Engineer: The target is a bacterial transcriptional regulator: MNGPTPRNTAAPASREDWHPADIVAALRKAGWSLRRLSVHNNQYPNSFAKALARPWPKAERLIAEAIGIPPEEIWPTRHAKRLERIARRDQRAAEGRASRPRRRSANPSPTA
The starting nanobody, numbered sequentially along its chain, is: QVQLVESGGALVQPGGSLRLSCAASGFTDPPKATRWYRQAPGKEREWVAGMGLPPDATSYEDSVKGRFTISRDDARNTVYLQMNSLKPEDTAVYYCNVRSDGDYWGQGTQVTVSS

Computed backbone of the complex, before any changes:
């Protein structure tokens, strides 16, 4: 009946970000290094190594692109936290609009 | 303007093969990393395979390793997904994706694996 087991069989609530060593290894297997990728993108050679320690969306996308794996597969926790922050910001904006007088809108927001 | 068009989806018996195509147009710069995703009914879209930047490393989700192969034809600006030994759980809409200065998706192509 069911297809392949979803991510929730081993870690039902969450997935962990890849260990930095695994990211470095994947880059090297792809023919890259963090230093070479940094320079390729007009950064100092040690710049993208910082993305291993701290969130940096642009560097994450570029590292993931070099490997050919989506950044949300490499950093699922960073991705989930970003989605949560966006959702909270959108909810607060919607609540702010609802709490003050406003004209009826003929053009509701597009659905996702 | 950038467009991605998937094709090649079909109904096929278990054990069969299909080759999907992702034709890209509107890109003016060097080859972009290209990824394949799939979405089965009632499930989240999941990453399947990817081709990175030159020298074109390939990566695969565990359940398709050894069965699927991603490749590129630069002359046609087309990325392929060769799918062998297809199983019913491979049934899904398959999408190609390029993430660059924007996040570009095709319309998808239906693959159905049924006896």
């Amino acid at each position: 009946m069911n297809g392949p087991t979803p991510r929730n069989t081993a870690a039902p609530a969450s997935r962990e970000d890849w260990h930095p060593a695994d990211i470095v290894a994947a880059l090297r297997k792809a023919g890259w290094s963090l230093r070479r990728l940094s320079v390729h993108n007009n950064q100092y050679p040690n710049s993208f190594a910082k993305a291993l320690a701290r969130p940096w969306p642009k560097a994450e996308r570029l590292i993931a692109e070099a490997i050919g794996i989506p950044p949300e597969e490499i950093w699922p926790t960073r991705h989930a936290k970003r989605l949560e922050r966006i959702a909270r910001r959108d909810q607060r904006a919607a609540e702010g609009r609802a709490s003050r007088p406003r004209r009826r809108s003929a053009n509701p927001s597009p659905t996702a | 303007q950038v467009q991605l068009v998937e094709s090649g989806g079909a109904l096929v018996q278990p054990g069969g093969s299909l080759r999907l195509s992702c034709a890209a147009s509107g890109f003016t710069d060097p080859p972009k990393a290209t990824r394949w995703y799939r979405q089965a009914p009632g499930k989240e879209r999941e990453w399947v395979a990817g081709m990175g930047l030159p020298p074109d490393a390939t990566s695969y989700e565990d359940s398709v390793k050894g069965r699927f192969t991603i490749s590129r034809d630069d002359a046609r600006n087309t990325v392929y997904l060769q799918m062998n030994s297809l199983k019913p759980e491979d049934t899904a809409v398959y999408y190609c994706n390029v993430r660059s200065d924007g996040d570009y998706w095709g319309q998808g192509t239906q693959v159905t694996v049924s006896s």

Analyst: Every structure and binding effect here is computed, not measured.

Engineer: What do R35K and G52S do to the interaction?

Analyst: They are predicted to loosen it sharply. The binder's Arg35, in CDR1, rests against target Pro70, while Gly52, in CDR2, skims target residues 65 to 68. The candidate has no reliable placement. Serine may crowd that close approach, but the substitutions aren't tested separately.

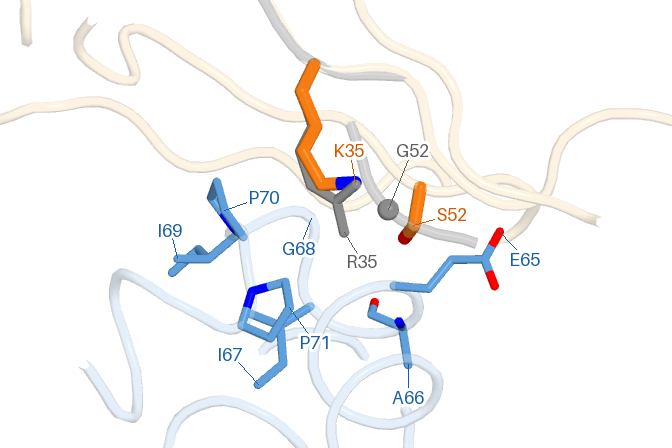
R35K and G52S are overlaid on the parent pose near target Glu65 to Pro71, with old side chains gray, new ones orange and target residues blue. Throughout, dashed lines are the polar contacts of just the one model drawn; a bond that most other predictions lack is treated as absent in the text.

Engineer: Is binding gained or reduced with P55G and R99E?

Analyst: Greatly reduced in the prediction, with no dependable pose. The binder's Pro55 contacts target Gly31, and its Arg99, in CDR3, forms a salt bridge with target Glu72. Glutamate would put like charges together, and glycine may slacken CDR2.

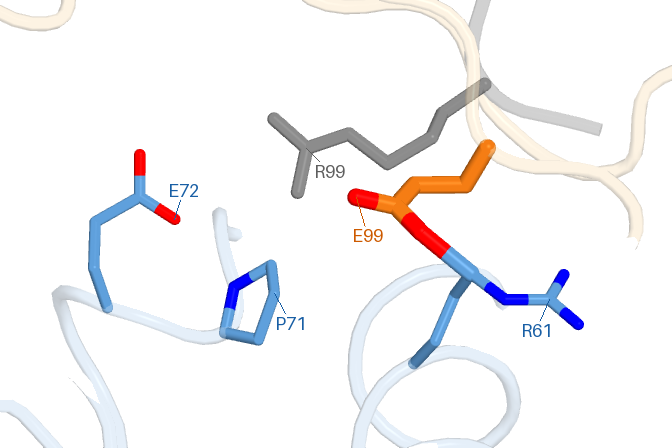
R99E is shown with target Arg61, Pro71 and Glu72.

Engineer: Is the effect on affinity positive, negative or null if P54S joins P55G and R99E?

Analyst: Strongly negative, as modelled, and again the docking is uncertain. In the parent sequence, Pro54 makes a backbone hydrogen bond to target Trp32. Serine offers no rescue, and removing both prolines probably leaves CDR2 more flexible.

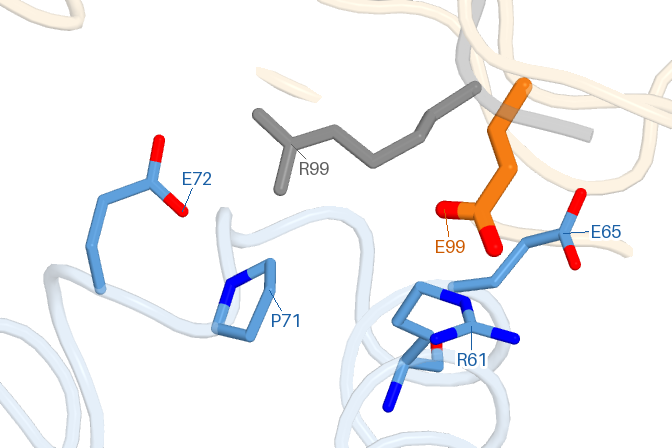
R99E is overlaid on the parent pose near target Arg61 and Glu72.

Engineer: How do R35W, P54L and R99F alter the interaction?

Analyst: It is predicted to be enhanced, and the pose shifts. Where arginine met only target Pro70, the binder's Trp35 spreads across Ala64, Glu65 and Gly68 to Pro71, hydrogen-bonding to the Gly68 backbone. Leu54 trades the bond to target Trp32 for contact with Gly31, and Phe99 gives up the salt bridge to lie against target Arg61. A broad ring plausibly suits the largely nonpolar loop around target Pro70. All three carry forward as the parent sequence.

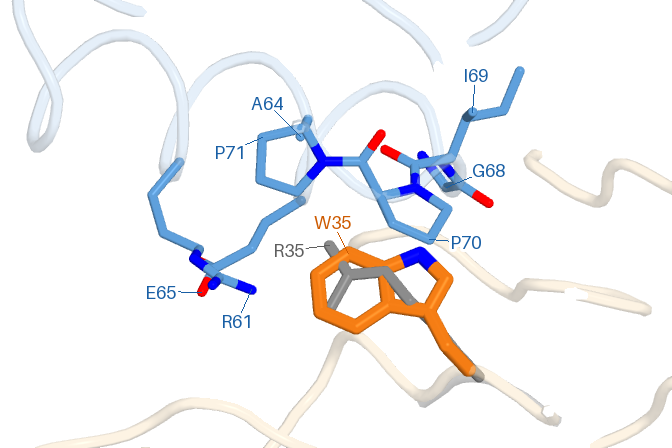
R35W is shown with target Ala64, Glu65 and Gly68 to Pro71.

Engineer: Is a candidate with A33S, L54I and S59D worth pursuing for binding?

Analyst: No, it is expected to bind much worse and finds no convincing position. The binder's Ala33 touches target Glu65, Leu54 touches Gly31, and Ser59 touches Ile69. Aspartate beside that greasy isoleucine could be costly, though any of the three may contribute.

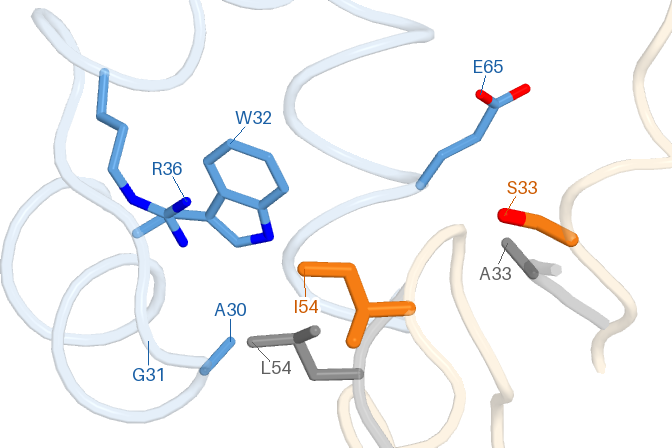
L54I and A33S are shown with target Gly31, Trp32 and Glu65.

Engineer: What happens to the interaction with G50D and L54R?

Analyst: It loosens drastically in the model, leaving no trustworthy arrangement. The binder's Gly50 grazes target Gly68, and Leu54 lies against target Gly31. Both substitutions bring bulk and charge to spots with no target side chain to pair with.

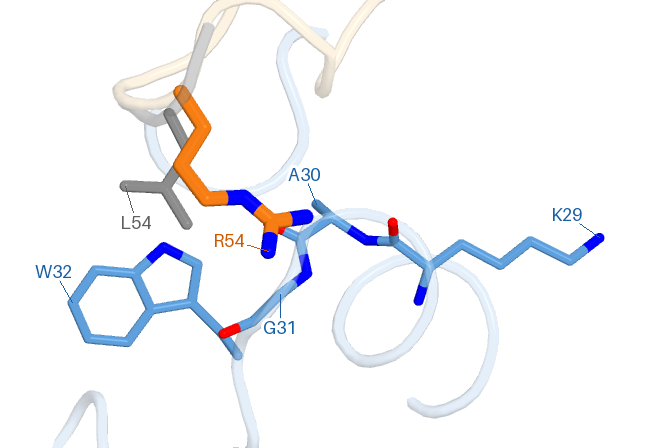
L54R is overlaid on the parent pose near target Lys29 to Trp32.

Engineer: Do A33V, A57F and F99D gain or reduce binding?

Analyst: They reduce predicted binding heavily, and the placement becomes unreliable. The binder's Ala33 and Ala57 sit against target Glu65 and Ala30, where larger groups may not fit. Aspartate also removes the ring beside target Arg61, and its complementary charge doesn't save this combination.

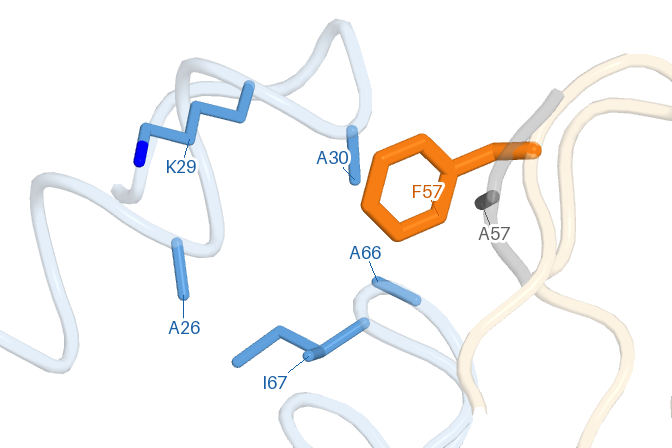
A57F is shown with target Lys29, Ala30 and Ile67.

Engineer: Are W35Y and M51L positive, negative or null for affinity?

Analyst: Positive, by prediction, with another shift in pose. The binder's Tyr35 keeps target Gly68, Ile69 and Pro70, but loses tryptophan's other contacts and its hydrogen bond. Leu51, like methionine, only brushes target Gly68. The contacts don't explain the gain, though the whole binder may seat better. This becomes the parent sequence.

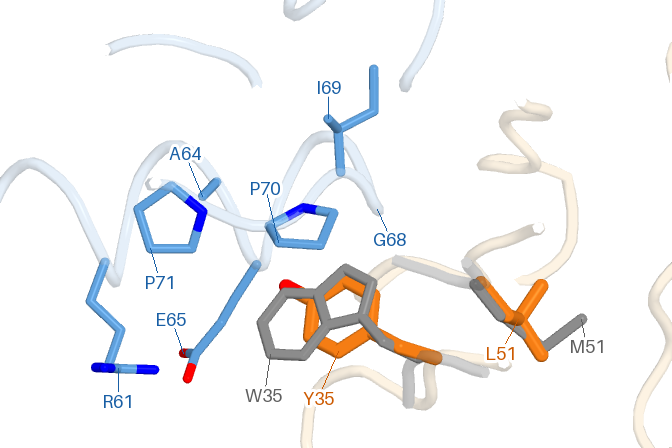
W35Y and M51L are shown with target Gly68, Ile69 and Pro70.

Engineer: How is the interaction altered by Y35R and F99Y?

Analyst: It is severely diminished in the computation, with no settled pose. The binder loses its ring over target Gly68 to Pro70 and adds a hydroxyl to the ring beside target Arg61. The former is the bigger chemical change and the likelier cause.

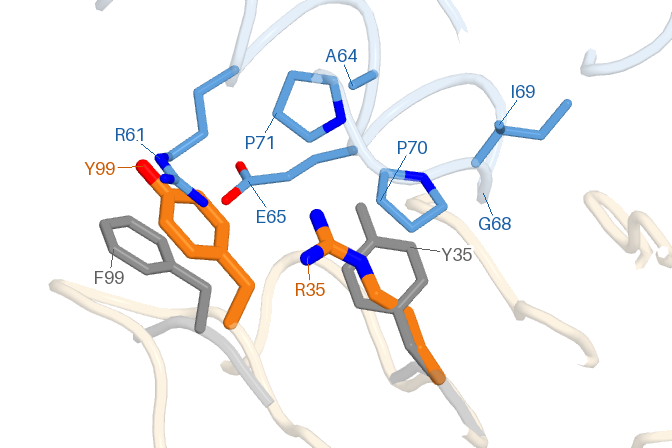
Y35R and F99Y are overlaid on the parent pose near target Arg61 and Pro70.

Engineer: Is the combination of Y35N, G50R and L51Q worth pursuing?

Analyst: No, predicted binding is far weaker and the docking is unresolved. All three binder positions border target Gly68. Asparagine offers less surface than tyrosine, glutamine adds polarity, and arginine needs room that glycine doesn't.

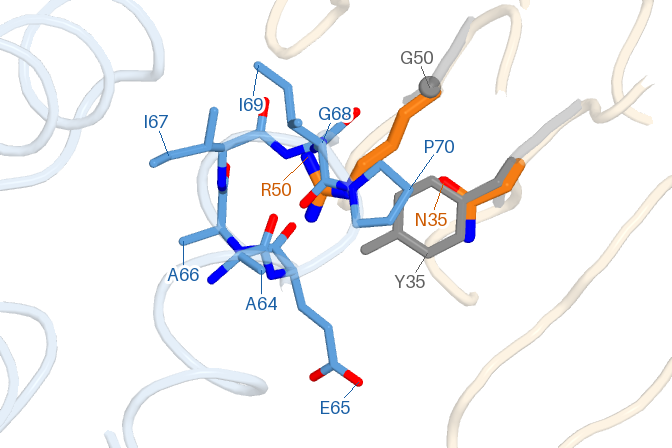
Y35N and G50R are overlaid on the parent pose near target Gly68 to Pro70.

Engineer: What do Y35H, L53P and F99Y do to the interaction?

Analyst: They are expected to loosen it greatly, and no clear pose emerges. The binder's Leu53 contacts target Trp32 and Ala66 and shares a backbone hydrogen bond with Glu65. Proline lacks an amide hydrogen and could disrupt that pairing. The rings facing target Pro70 and Arg61 also change, so the cause is uncertain.

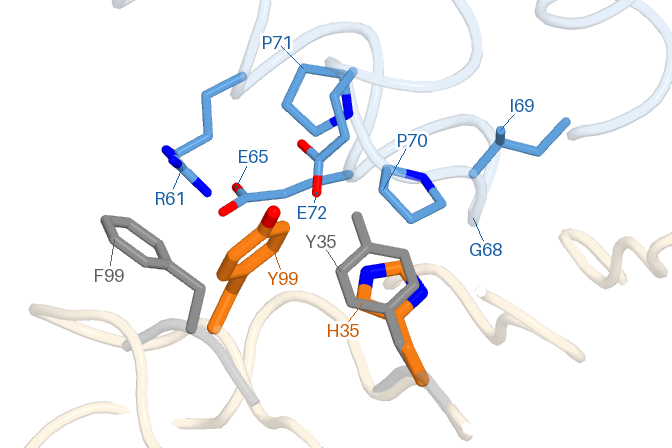
Y35H and F99Y are overlaid on the parent pose near target Arg61 and Pro70.

Engineer: Is binding gained or reduced with G50V and S59K?

Analyst: Much reduced, as modelled, without a credible placement. The binder's Ser59 hydrogen-bonds to the target's Ile67 backbone and touches Ile69, a short-range arrangement that lysine is unlikely to reproduce. Valine may also crowd target Gly68.

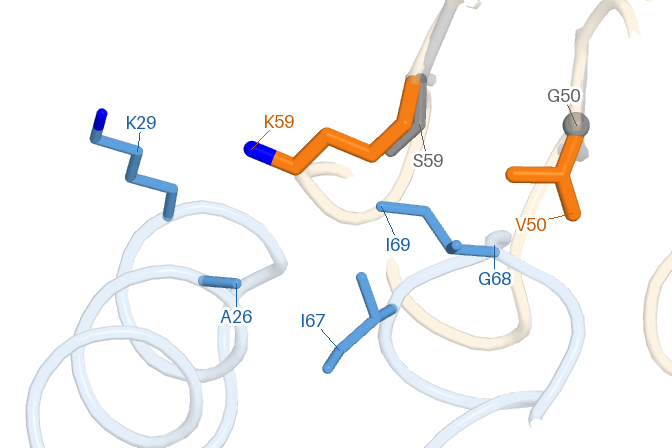
S59K and G50V are overlaid on the parent pose near target Ile67 to Ile69.

Engineer: Which way do L53H, A57I and F99W move affinity?

Analyst: The predicted effect is strongly negative. The binder's His53 keeps the backbone bond to target Glu65 but loses Trp32 and Ala66, while Leu54 loses target Gly31 and Trp32. Ile57 and Trp99 retain target Ala30 and Arg61, respectively. That suggests CDR2's hold around target Trp32 matters.

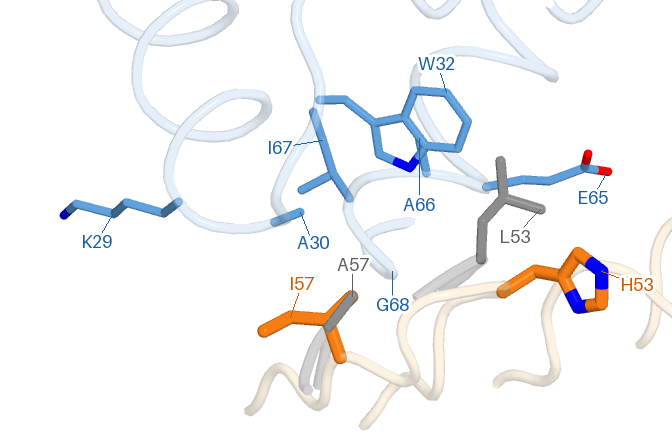
L53H and A57I are shown with target Ala30, Trp32, Glu65 and Ala66.

Engineer: How do L54M and A57K alter the interaction?

Analyst: It is greatly diminished in the prediction. The binder's Met54 keeps target Trp32 but loses Gly31. Lys57 adds target Ile67 to the existing Ala30 contact, but that puts a charged residue against nonpolar ones, which may cost more than it earns.

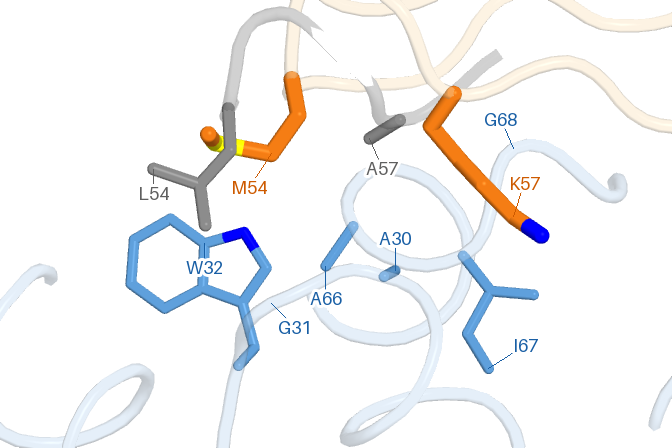
A57K and L54M are shown with target Ala30, Gly31, Trp32 and Ile67.

Engineer: Is a candidate with Y35R and L54D worth pursuing?

Analyst: No, it is computed to bind far worse, with no well-defined pose. Charges replace the binder's ring over target Gly68 to Pro70 and its leucine against Gly31 and Trp32, probably weakening both nonpolar patches.

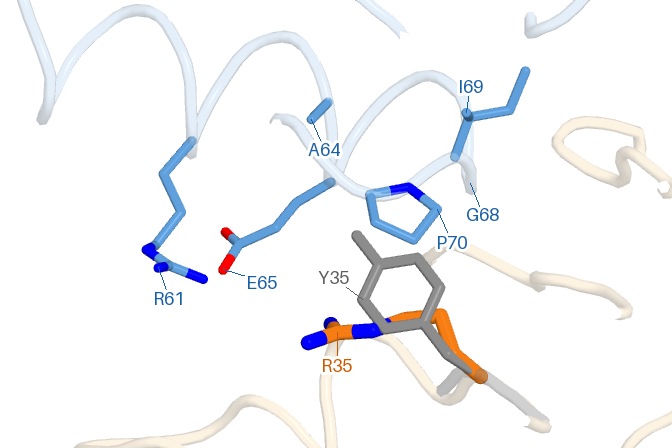
Y35R is overlaid on the parent pose near target Gly68 to Pro70.

Engineer: What do Y35R and L51M do to the interaction?

Analyst: They loosen it markedly in the model, and the pose is uncertain. Binder position 51 merely skims target Gly68. This candidate differs from the earlier Trp35 parent sequence only at position 35, which points to the missing ring over target Pro70. Arginine does dock in the starting design, so its effect seems to depend on the other substitutions.

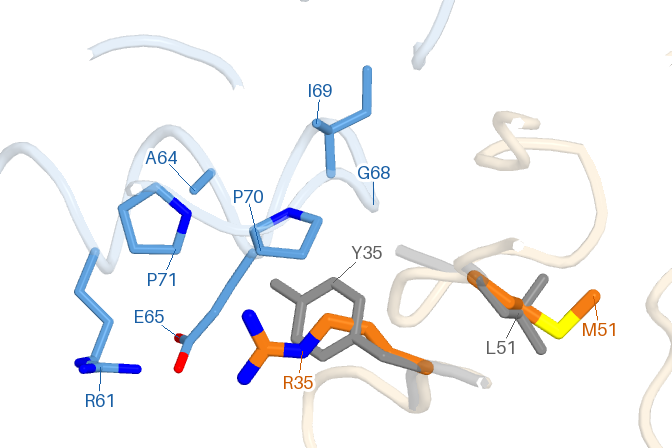
Y35R and L51M are overlaid on the parent pose near target Gly68 to Pro71.

Engineer: Is binding gained or reduced with L53Y and S100L?

Analyst: Gained, according to the prediction. The binder's Tyr53 gives up target Ala66 but keeps Trp32 and the backbone bond to Glu65. Elsewhere, binder Lys32 reaches target Leu62, and Tyr35 gains a hydrogen bond to the target's Ile69 backbone. Position 100 makes no lasting contact before or after. Aromatic contact with target Trp32 may help, but an indirect effect of Leu100 is possible. Both enter the parent sequence.

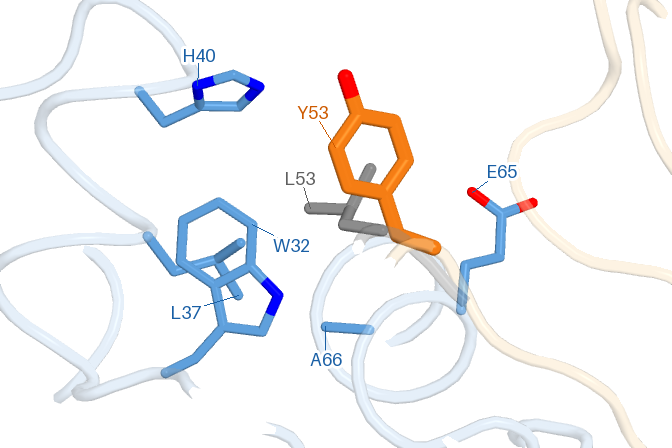
L53Y is shown with target Trp32, Glu65 and Ala66.

Engineer: Is the effect of Y35H and Y53F positive, negative or null?

Analyst: Strongly negative for predicted affinity. The binder's His35 still covers target Gly68 to Pro70 but lacks the hydrogen bond to Ile69, while Phe53 keeps tyrosine's contacts. Binder Lys32 also loses target Leu62, and Tyr37 loses its hydrogen bond to target Glu72. Histidine may be too short to stand in for tyrosine, though Y53F could contribute.

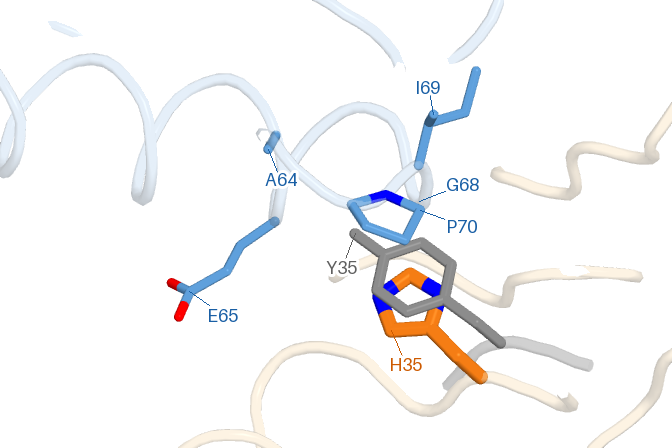
Y35H is shown with target Gly68, Ile69 and Pro70.

Engineer: Which design comes out best overall?

Analyst: The one carrying R35Y, M51L, L53Y, P54L, R99F and S100L, which has a confidently modelled interface and is predicted to bind far better than the start: QVQLVESGGALVQPGGSLRLSCAASGFTDPPKATYWYRQAPGKEREWVAGLGYLPDATSYEDSVKGRFTISRDDARNTVYLQMNSLKPEDTAVYYCNVFLDGDYWGQGTQVTVSS

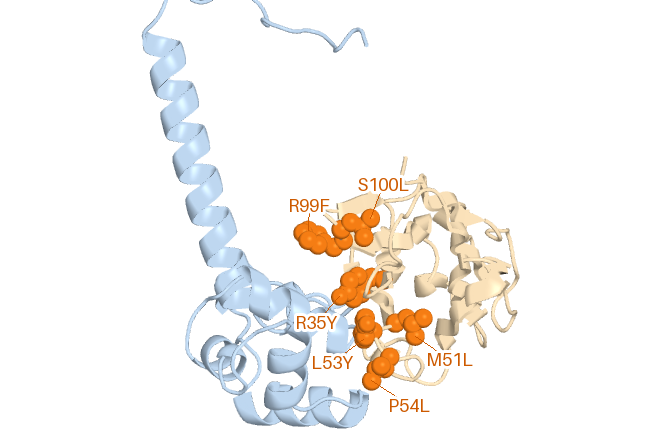
The final complex shows the target in pale blue, the binder in pale orange and side chains that differ from the start as orange spheres.

Engineer: What does this target want from a binder?

Analyst: The predictions favor a large aromatic at binder position 35, particularly tyrosine, over the target's Gly68 to Pro70 loop. Framework Tyr37 and Trp47 flank it, reaching target Glu72 and Glu73. They also favor Tyr53 and Leu54 against target Trp32, with the backbone bond from position 53 to target Glu65 intact, and Phe99 beside target Arg61.

The favored designs keep small residues at the close approaches: Ala33, Gly50, Gly52, Ala57 and Ser59, whose hydrogen bond reaches the target's Ile67 backbone. The predictions argue against added bulk there, new charges on the nonpolar patches, and proline or histidine at 53. Since the substitutions come in groups, most of these single-position preferences remain inferences.